# Interface review of a minibinder against cyanobacterial adenylate kinase

The target is adenylate kinase from Cyanobacteriota, an enzyme that interconverts adenine nucleotides. Its site is a largely helical surface where nonpolar side chains lie among charged and polar ones.

Target sequence: MEFKQLILLGPPGIGVKEQAQALSTHWHIPHVSMGQLIRDAIAKGSAVGLEAHPYVQAGELVPDNLVMKLLRRRFEQPDVMLQGWVLDGFPRTLDQAQSLNELLLKVGQPVAKVAELKAMTGLLIDRLSAQAGPEIPISAIRRRLTHHRQEITPLLEYYRQQQQLTTINASLSFAEITQALFELFQTETGAARFIRDESELNSLLANESLLVVDCMASWCGSCKLVTPLIDQLADAYKDRANVMKIDFDANQQVPKRFGLKGMPAVMFFKGGELVETLTGVKPYQAYSAAVTRFLK

Starting binder, 86 residues: NILKEIIRDLRKMINELENGGDIDKDKMFKQFRIFFEWYRPTLKKAYKKAKKIPGFNFYSDEESDDEEARALQLLRRLIRLIRKLL

Co-folded model of the target and the binder:
């Protein structure tokens, strides 16, 4: 079961908080809302809350050092650390995004996914006008949207450069947006299955004409670069080859049996016999070419 | 067994933090990342079981700015969590 970590971004009026809550409910993981963290700290009278309160009363942004203390404390709790999370209301700036990435690294979390909810300005104006009532000029709403776009642009570029960013068409219905957000974590369906133990491996070797086994471990950073390629390989050849994974730490006899010298290692078995091992990170074409060679 | 491995690794990290005079914080955080990447599924199962126990408290109100102190507190909380399965 994948550990879900999602930063949800979007302009005012788009329903980011509501989508984050829906995902939290569906996945049974914490919804972390920066606005709620601030309000809770103030209501509790914590040291950070007392210090933040004057800024909130004045309608000013709470300083980053206070916001980061609240986030650090929240992200160090077991529910967030062990179950996953959806975050809204933060980051709002490039500096904040960089600070968040540093925080997540320090609390032992993998790199998060970032989803931007994007819609045409006309739709946003319609929604914000309906919420504000007829006395608020459209020009004020348009200026607010322009300001938000200018502030968030460097942030989006940062996440795009980190390959964390997916943009979601938020002109869709609420349910369709939620489904698109679910699919951020479901693109791994059809992944190569795990071999449970050496007994299952022996059965596969006896019964499969072409078996491909990725020997990996969850602690292996390089293995994570190979996993999506092996999943792609499994999907592409599902009718002609059995492409599977085996966990090194649970099956430590397997590397010795086949003389593996490092991780990741992708083993190719034809007729139950090892015919090739590709060690280290390779481009997808190396794996697909190997399968094609052994399919004869 | 994996629960005993987790406690051994946690105790080792605690010893390094308490008895290491010159702590390399980048190394410490990297060790945390590797530990959670490997053991998070087991820790998640432990958390689900333990939160049903009346009176068990996983949350901390500690507001220390000292990264070493917070790391030690986290490691000790994880040991208590695993002991609920043993």
């Amino acid at each position: 079961m994948e550990f879900k970590q999602l930063i949800l971004l979007g302009p005012p009026g788009i329903g980011v908080k509501e989508q984050a809550q829906a995902l939290s409910t569906h996945w049974h993981i914490p919804h972390v809302s920066m606005g709620q963290l601030i309000r809770d700290a103030i209501a509790k009278g914590s040291a950070v809350g007392l210090e933040a309160h004057p800024y909130v009363q004045a309608g000013e942004l709470v300083p980053d050092n206070l916001v980061m203390k609240l986030l650090r404390r929240r992200f160090e709790q077991p529910d967030v650390m062990l179950q996953g999370w959806v975050l809204d209301g933060f980051p709002r700036t490039l500096d904040q995004a960089q600070s968040l990435n540093e925080l997540l690294l320090k609390v032992g979390q993998p790199v998060a996914k970032v989803a931007e909810l994007k819609a045409m300005t006309g739709l946003l104006i319609d929604r914000l006008s309906a919420q504000a009532g007829p006395e608020i000029p459209i020009s004020a709403i348009r200026r607010r949207l322009t300001h938000h776009r200018q502030e968030i642009t460097p942030l989006l570029e940062y996440y795009r450069q980190q390959q964390q960013l997916t943009t979601i068409n938020a002109s869709l219905s609420f349910a369709e947006i939620t489904q698109a957000l679910f699919e951020l974590f479901q693109t791994e369906t059809g992944a190569a299955r795990f071999i449970r133990d050496e007994s299952e491996l022996n059965s596969l070797l006896a019964n499969e004409s072409l078996l491909v086994v990725d020997c990996m471990a969850s602690w292996c950073g390089s293995c994570k670069l190979v996993t999506p390629l092996i999943d792609q390989l499994a999907d592409a050849y599902k009718d002609r080859a059995n492409v599977m994974k085996i966990d090194f730490d649970a099956n430590q006899q397997v590397p010795k049996r086949f003389g593996l010298k490092g991780m990741p290692a992708v083993m190719f078995f034809k007729g139950g016999e090892l015919v090739e091992t590709l060690t280290g990170v390779k481009p997808y074409q190396a794996y697909s070419a190997a399968v094609t060679r052994f399919l004869k | 067994n994996i629960l005993k491995e987790i406690i051994r690794d946690l105790r080792k990290m605690i010893n390094e933090l308490e008895n290491g005079g010159d702590i390399d914080k980048d190394k410490m955080f990297k060790q945390f990342r590797i530990f959670f990447e490997w053991y998070r599924p087991t820790l998640k199962k432990a958390y689900k079981k333990a939160k049903k126990i009346p009176g068990f408290n996983f949350y901390s109100d500690e507001e220390s700015d000292d990264e070493e102190a917070r790391a030690l507190q986290l490691l000790r909380r994880l040991i208590r969590l695993i002991r609920k399965l043993l």

At the start, binder helix 2 lies against target Pro78, Met81, Leu82 and Gln83 and reaches the stretch from Leu105 to Gly108. The following binder loop and helix 3 meet a polar region that includes target Arg72, Arg73 and Glu76. All structures and outcomes here are computed predictions, not laboratory measurements.

1. Phe29Asp changes a residue in binder helix 2 that rests against target Lys106. The variant ranks about level with the starting design, which remains the current lead. Asp29 still contacts Lys106, and binder Lys25 now sits near that same positive charge. Repulsion between the lysines may offset any benefit from the acid.

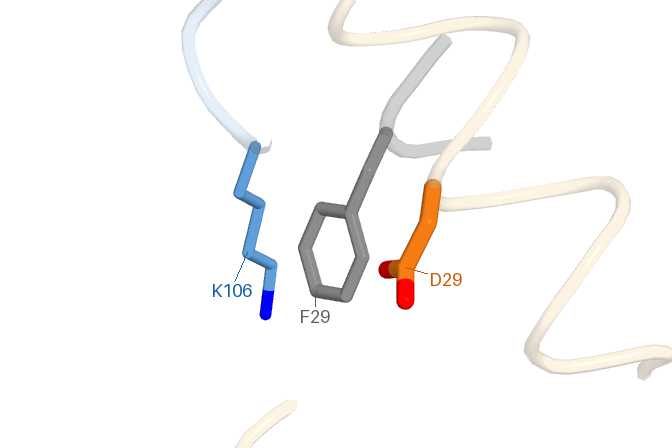
Binder mutation Phe29Asp beside target Lys106, with the old side chain gray, the new one orange and the target blue. Each close-up shows one of several predicted models, with close polar atoms joined by dashes; a bond that most other predictions lack is treated as absent in the text.

2. Leu43Asn replaces a helix 2 leucine that packs against target Leu82. The variant is predicted to bind far more weakly and is set aside. It cannot be placed reliably on the target, so its contacts are unknown. A polar amide is probably a poor substitute in a hydrophobic pairing of leucines.

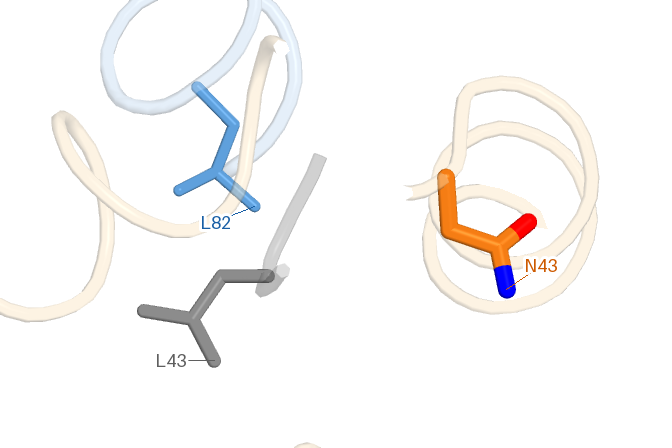
Leu43Asn near target Leu82, with the variant overlaid on the earlier design's pose.

3. Lys48Leu alters a helix 2 residue that has no consistent contact with the target. Predicted affinity increases, and this variant becomes the current lead. Leu48 only grazes target Gln83. Elsewhere, binder Glu37 gains contact with target Trp219, and binder Asp65 loses its salt bridge to target Lys69. Leucine may stabilize the helix or adjust how it sits, since its own slight contact hardly explains the gain.

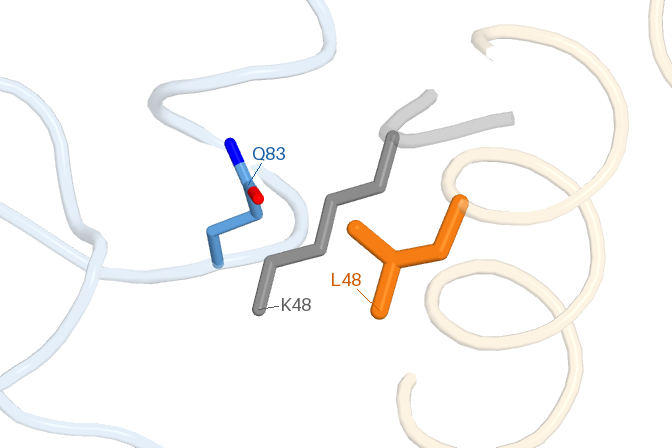
Lys48Leu and target Gln83.

4. Phe36Met exchanges a helix 2 ring that lies against target Met81 for a flexible thioether. The mutation is computed to be favorable and joins Leu48 in the current lead. Met36 keeps the Met81 contact and also reaches target Gly108, while binder Phe32 settles against target Val107 and Gly108. The slimmer, still hydrophobic side chain likely lets this part of the helix fit more closely.

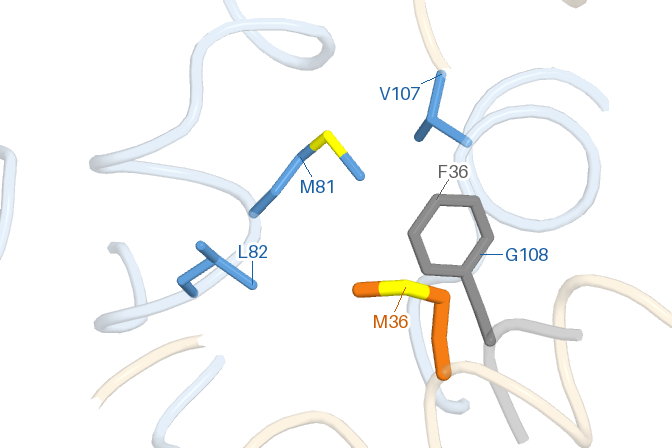
Phe36Met among target Met81, Leu82, Val107 and Gly108.

5. Glu63Gln neutralizes a binder loop residue that, in the current lead, touches target Arg73 and forms a salt bridge with it. Predicted affinity is essentially unchanged, and Glu63 stays. The binder shifts on the target, and Gln63 hydrogen bonds to Arg73, with backbone participating as well. These bonds may compensate for the lost charge pair.

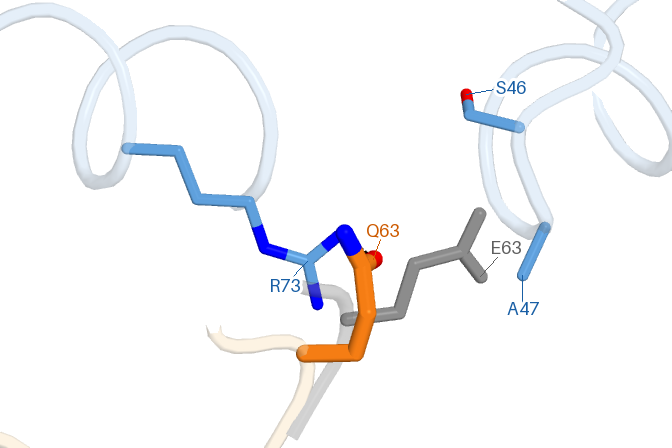
Glu63Gln with target Ser46, Ala47 and Arg73.

6. Asp65Asn removes the charge from a loop residue that, in the current lead's model, makes salt bridges to target Lys69 and Arg72. The ranking hardly moves, so the mutation is not carried forward. Asn65 merely brushes Lys69, and binder Phe32 picks up target Lys106. The salt bridges appear to contribute little overall, perhaps because water competes for these charges.

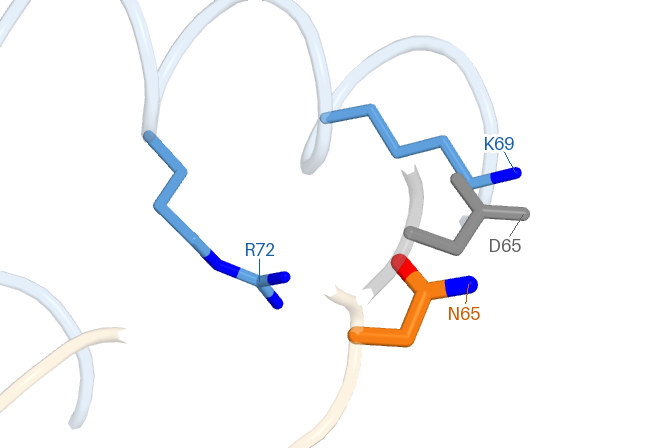
Asp65Asn beside target Lys69 and Arg72.

7. Arg77Phe replaces an arginine in binder helix 3 that hydrogen bonds to the backbone of target Glu76. The variant is predicted to bind about as tightly as the current lead, which stands. Phe77 lies against target Pro78 in a shifted pose, while binder Phe58 loses its contact with that proline. One ring seems simply to take over from another.

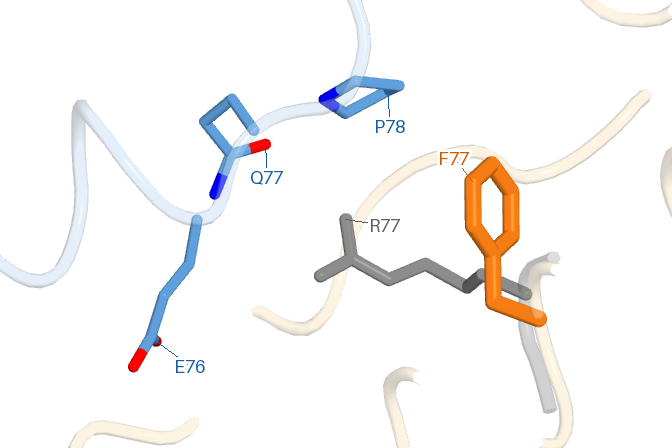
Binder Arg77Phe with target Glu76, Gln77 and Pro78.

8. Phe58Tyr adds a hydroxyl to the binder loop ring that sits on target Pro78. The mutation is computed to be neutral, and Phe58 is retained. Tyr58 makes the same contact, which suggests that the ring does the packing and the hydroxyl adds little.

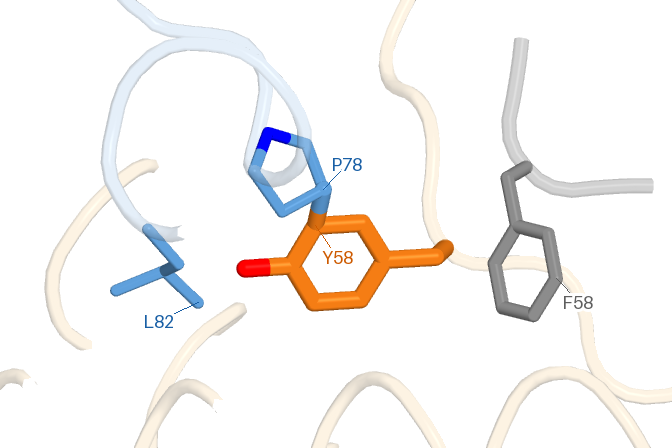
Phe58Tyr near target Pro78 and Leu82.

9. Lys44Val shortens a helix 2 side chain that runs along target Leu82 and Gln83. Predicted affinity decreases, so the current lead keeps Lys44. Val44 reaches only Leu82, and binder Arg40 loses its own contact with that leucine, although binder Tyr59 gains one with target Asp79. Lysine's reach probably matters here, and a beta-branched valine also tends to suit helices less well.

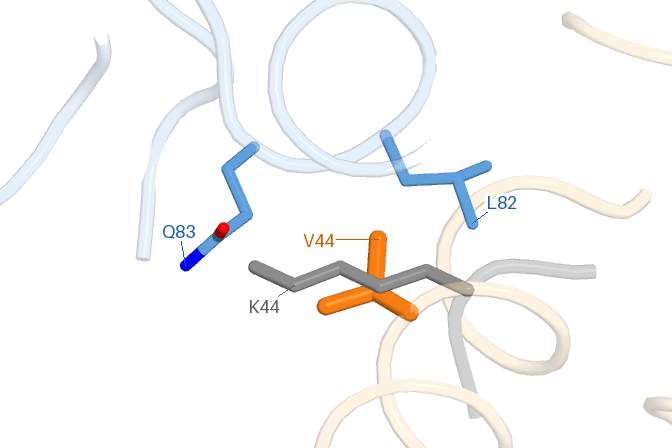
Lys44Val beside target Leu82 and Gln83.

10. Arg76Met changes a helix 3 residue with no persistent target contact. The variant is predicted to bind more tightly and becomes the current lead, carrying Met36 and Leu48 with it. The binder repositions, with Met76 against target Pro78 and binder Leu75 against target Met81. Binder Lys51 gains a hydrogen bond to target Gln83, and binder Tyr59 trades packing for a hydrogen bond at target Gln77. Binder Glu63 and Glu67 lose their packing against target Arg73 and Lys106, respectively. A flexible nonpolar chain plausibly suits the proline ring better than a charged one, though the wider rearrangement may also contribute.

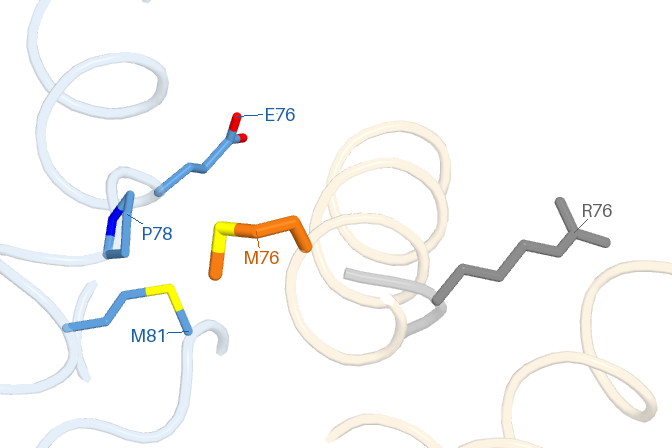
Binder Arg76Met with target Glu76, Pro78 and Met81, the old binder overlaid on the new pose.

11. Met76Tyr puts an aromatic ring at the helix 3 position now touching target Pro78. This variant ranks worse, and Met76 stays. Tyr76 makes only glancing contact with target Glu76 and Gln77. Binder Phe58, Leu75 and Ile79 lose their respective contacts with target Pro78, Met81 and Val107, while binder Phe32 gains Met81. The rigid ring probably cannot fit where methionine does and disturbs the surrounding packing.

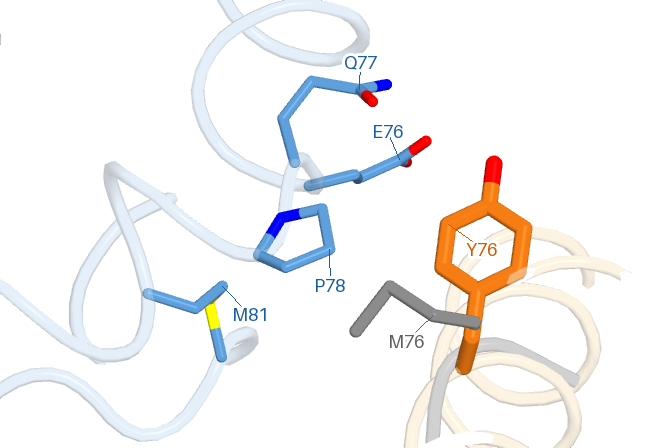
Binder Met76Tyr among target Glu76, Gln77, Pro78 and Met81.

12. Leu43Pro substitutes the helix 2 leucine that meets target Leu82. The mutation is computed to be unfavorable and is dropped. Pro43 still touches Leu82, but binder Trp38 loses target Pro255 and Leu260, and binder Pro41 loses target Gln252. Proline is nonpolar yet lacks the backbone amide hydrogen that a helix uses, so it may distort the preceding turn.

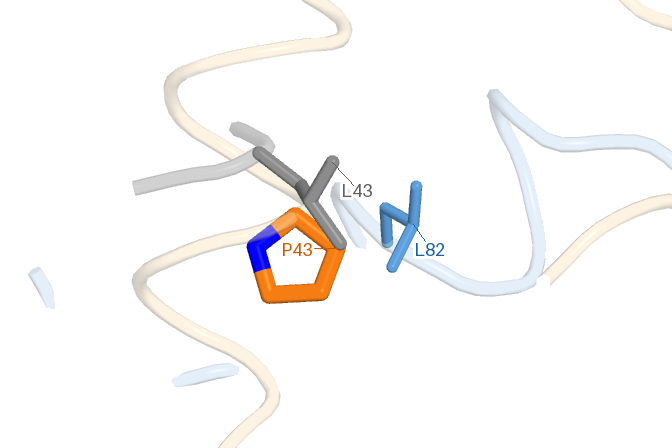
Leu43Pro and target Leu82.

13. Pro41Tyr replaces a helix 2 proline that rests on target Phe248 and Gln252. Predicted binding stays much the same, and the current lead is unchanged. Tyr41 keeps Gln252 and meets target Asp249 in place of Phe248. Binder Arg83 also no longer sits close to the like charge of target Arg73. The result looks like an even exchange of contacts.

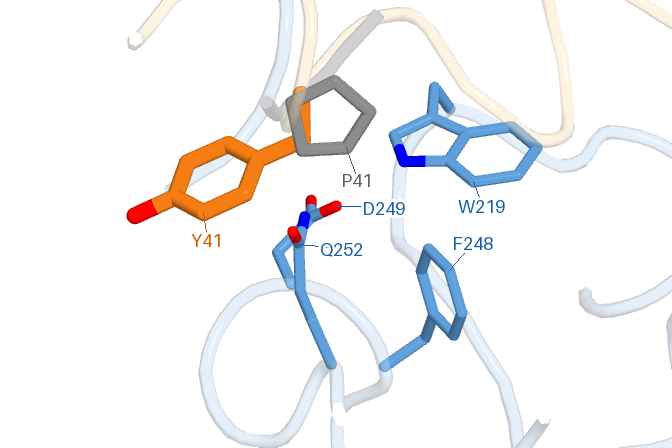
Pro41Tyr with target Trp219, Phe248, Asp249 and Gln252.

14. Ile82Tyr enlarges a helix 3 residue that only skims target Lys106. The variant ranks alongside the current lead and is not adopted. Tyr82 lies against Lys106 and hydrogen bonds to its backbone, but binder Met36 loses target Met81 and binder Ile79 loses target Val107. The local gain may be cancelled by looser hydrophobic packing nearby.

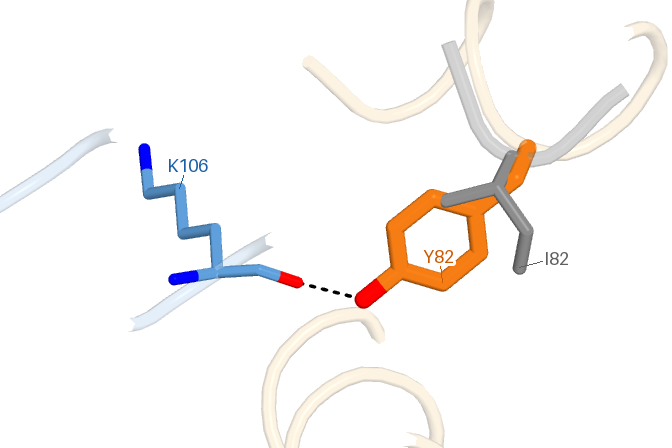
Binder Ile82Tyr beside target Lys106.

The best design overall is variant 10, which combines Phe36Met, Lys48Leu and Arg76Met. It ranks far better than the start, and its interface is predicted with confidence.

Final sequence: NILKEIIRDLRKMINELENGGDIDKDKMFKQFRIFMEWYRPTLKKAYLKAKKIPGFNFYSDEESDDEEARALQLLMRLIRLIRKLL

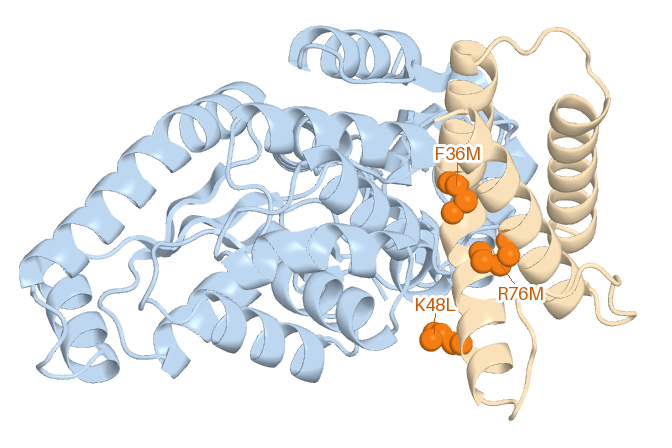
The final complex, with the target pale blue, the binder pale orange and side chains that differ from the start as orange spheres.

The predictions favor a binder that closely covers target Pro78, Met81, Leu82, Val107 and Gly108. On the binder, flexible methionine is preferred to phenylalanine at position 36 and to arginine or tyrosine at 76. Position 43 favors a nonpolar, helix-forming leucine, and 44 favors lysine's long chain over valine. Leucine is preferred at 48, for reasons the contacts leave unclear.

In the final model, binder Phe32, Arg40, Tyr47, Leu75 and Ile79 also line this patch, while Trp38 and Tyr39 meet the surface around target Lys256. None of these is varied, so their importance is inferred from contacts alone. Binder positions 29, 41, 58, 63, 65, 77 and 82 tolerate the substitutions tried, without a clear predicted gain. The predictions argue against asparagine or proline at 43, a short branched residue at 44 and a bulky ring at 76, and they favor side chains that add nonpolar contact while preserving their neighbors' hydrophobic packing.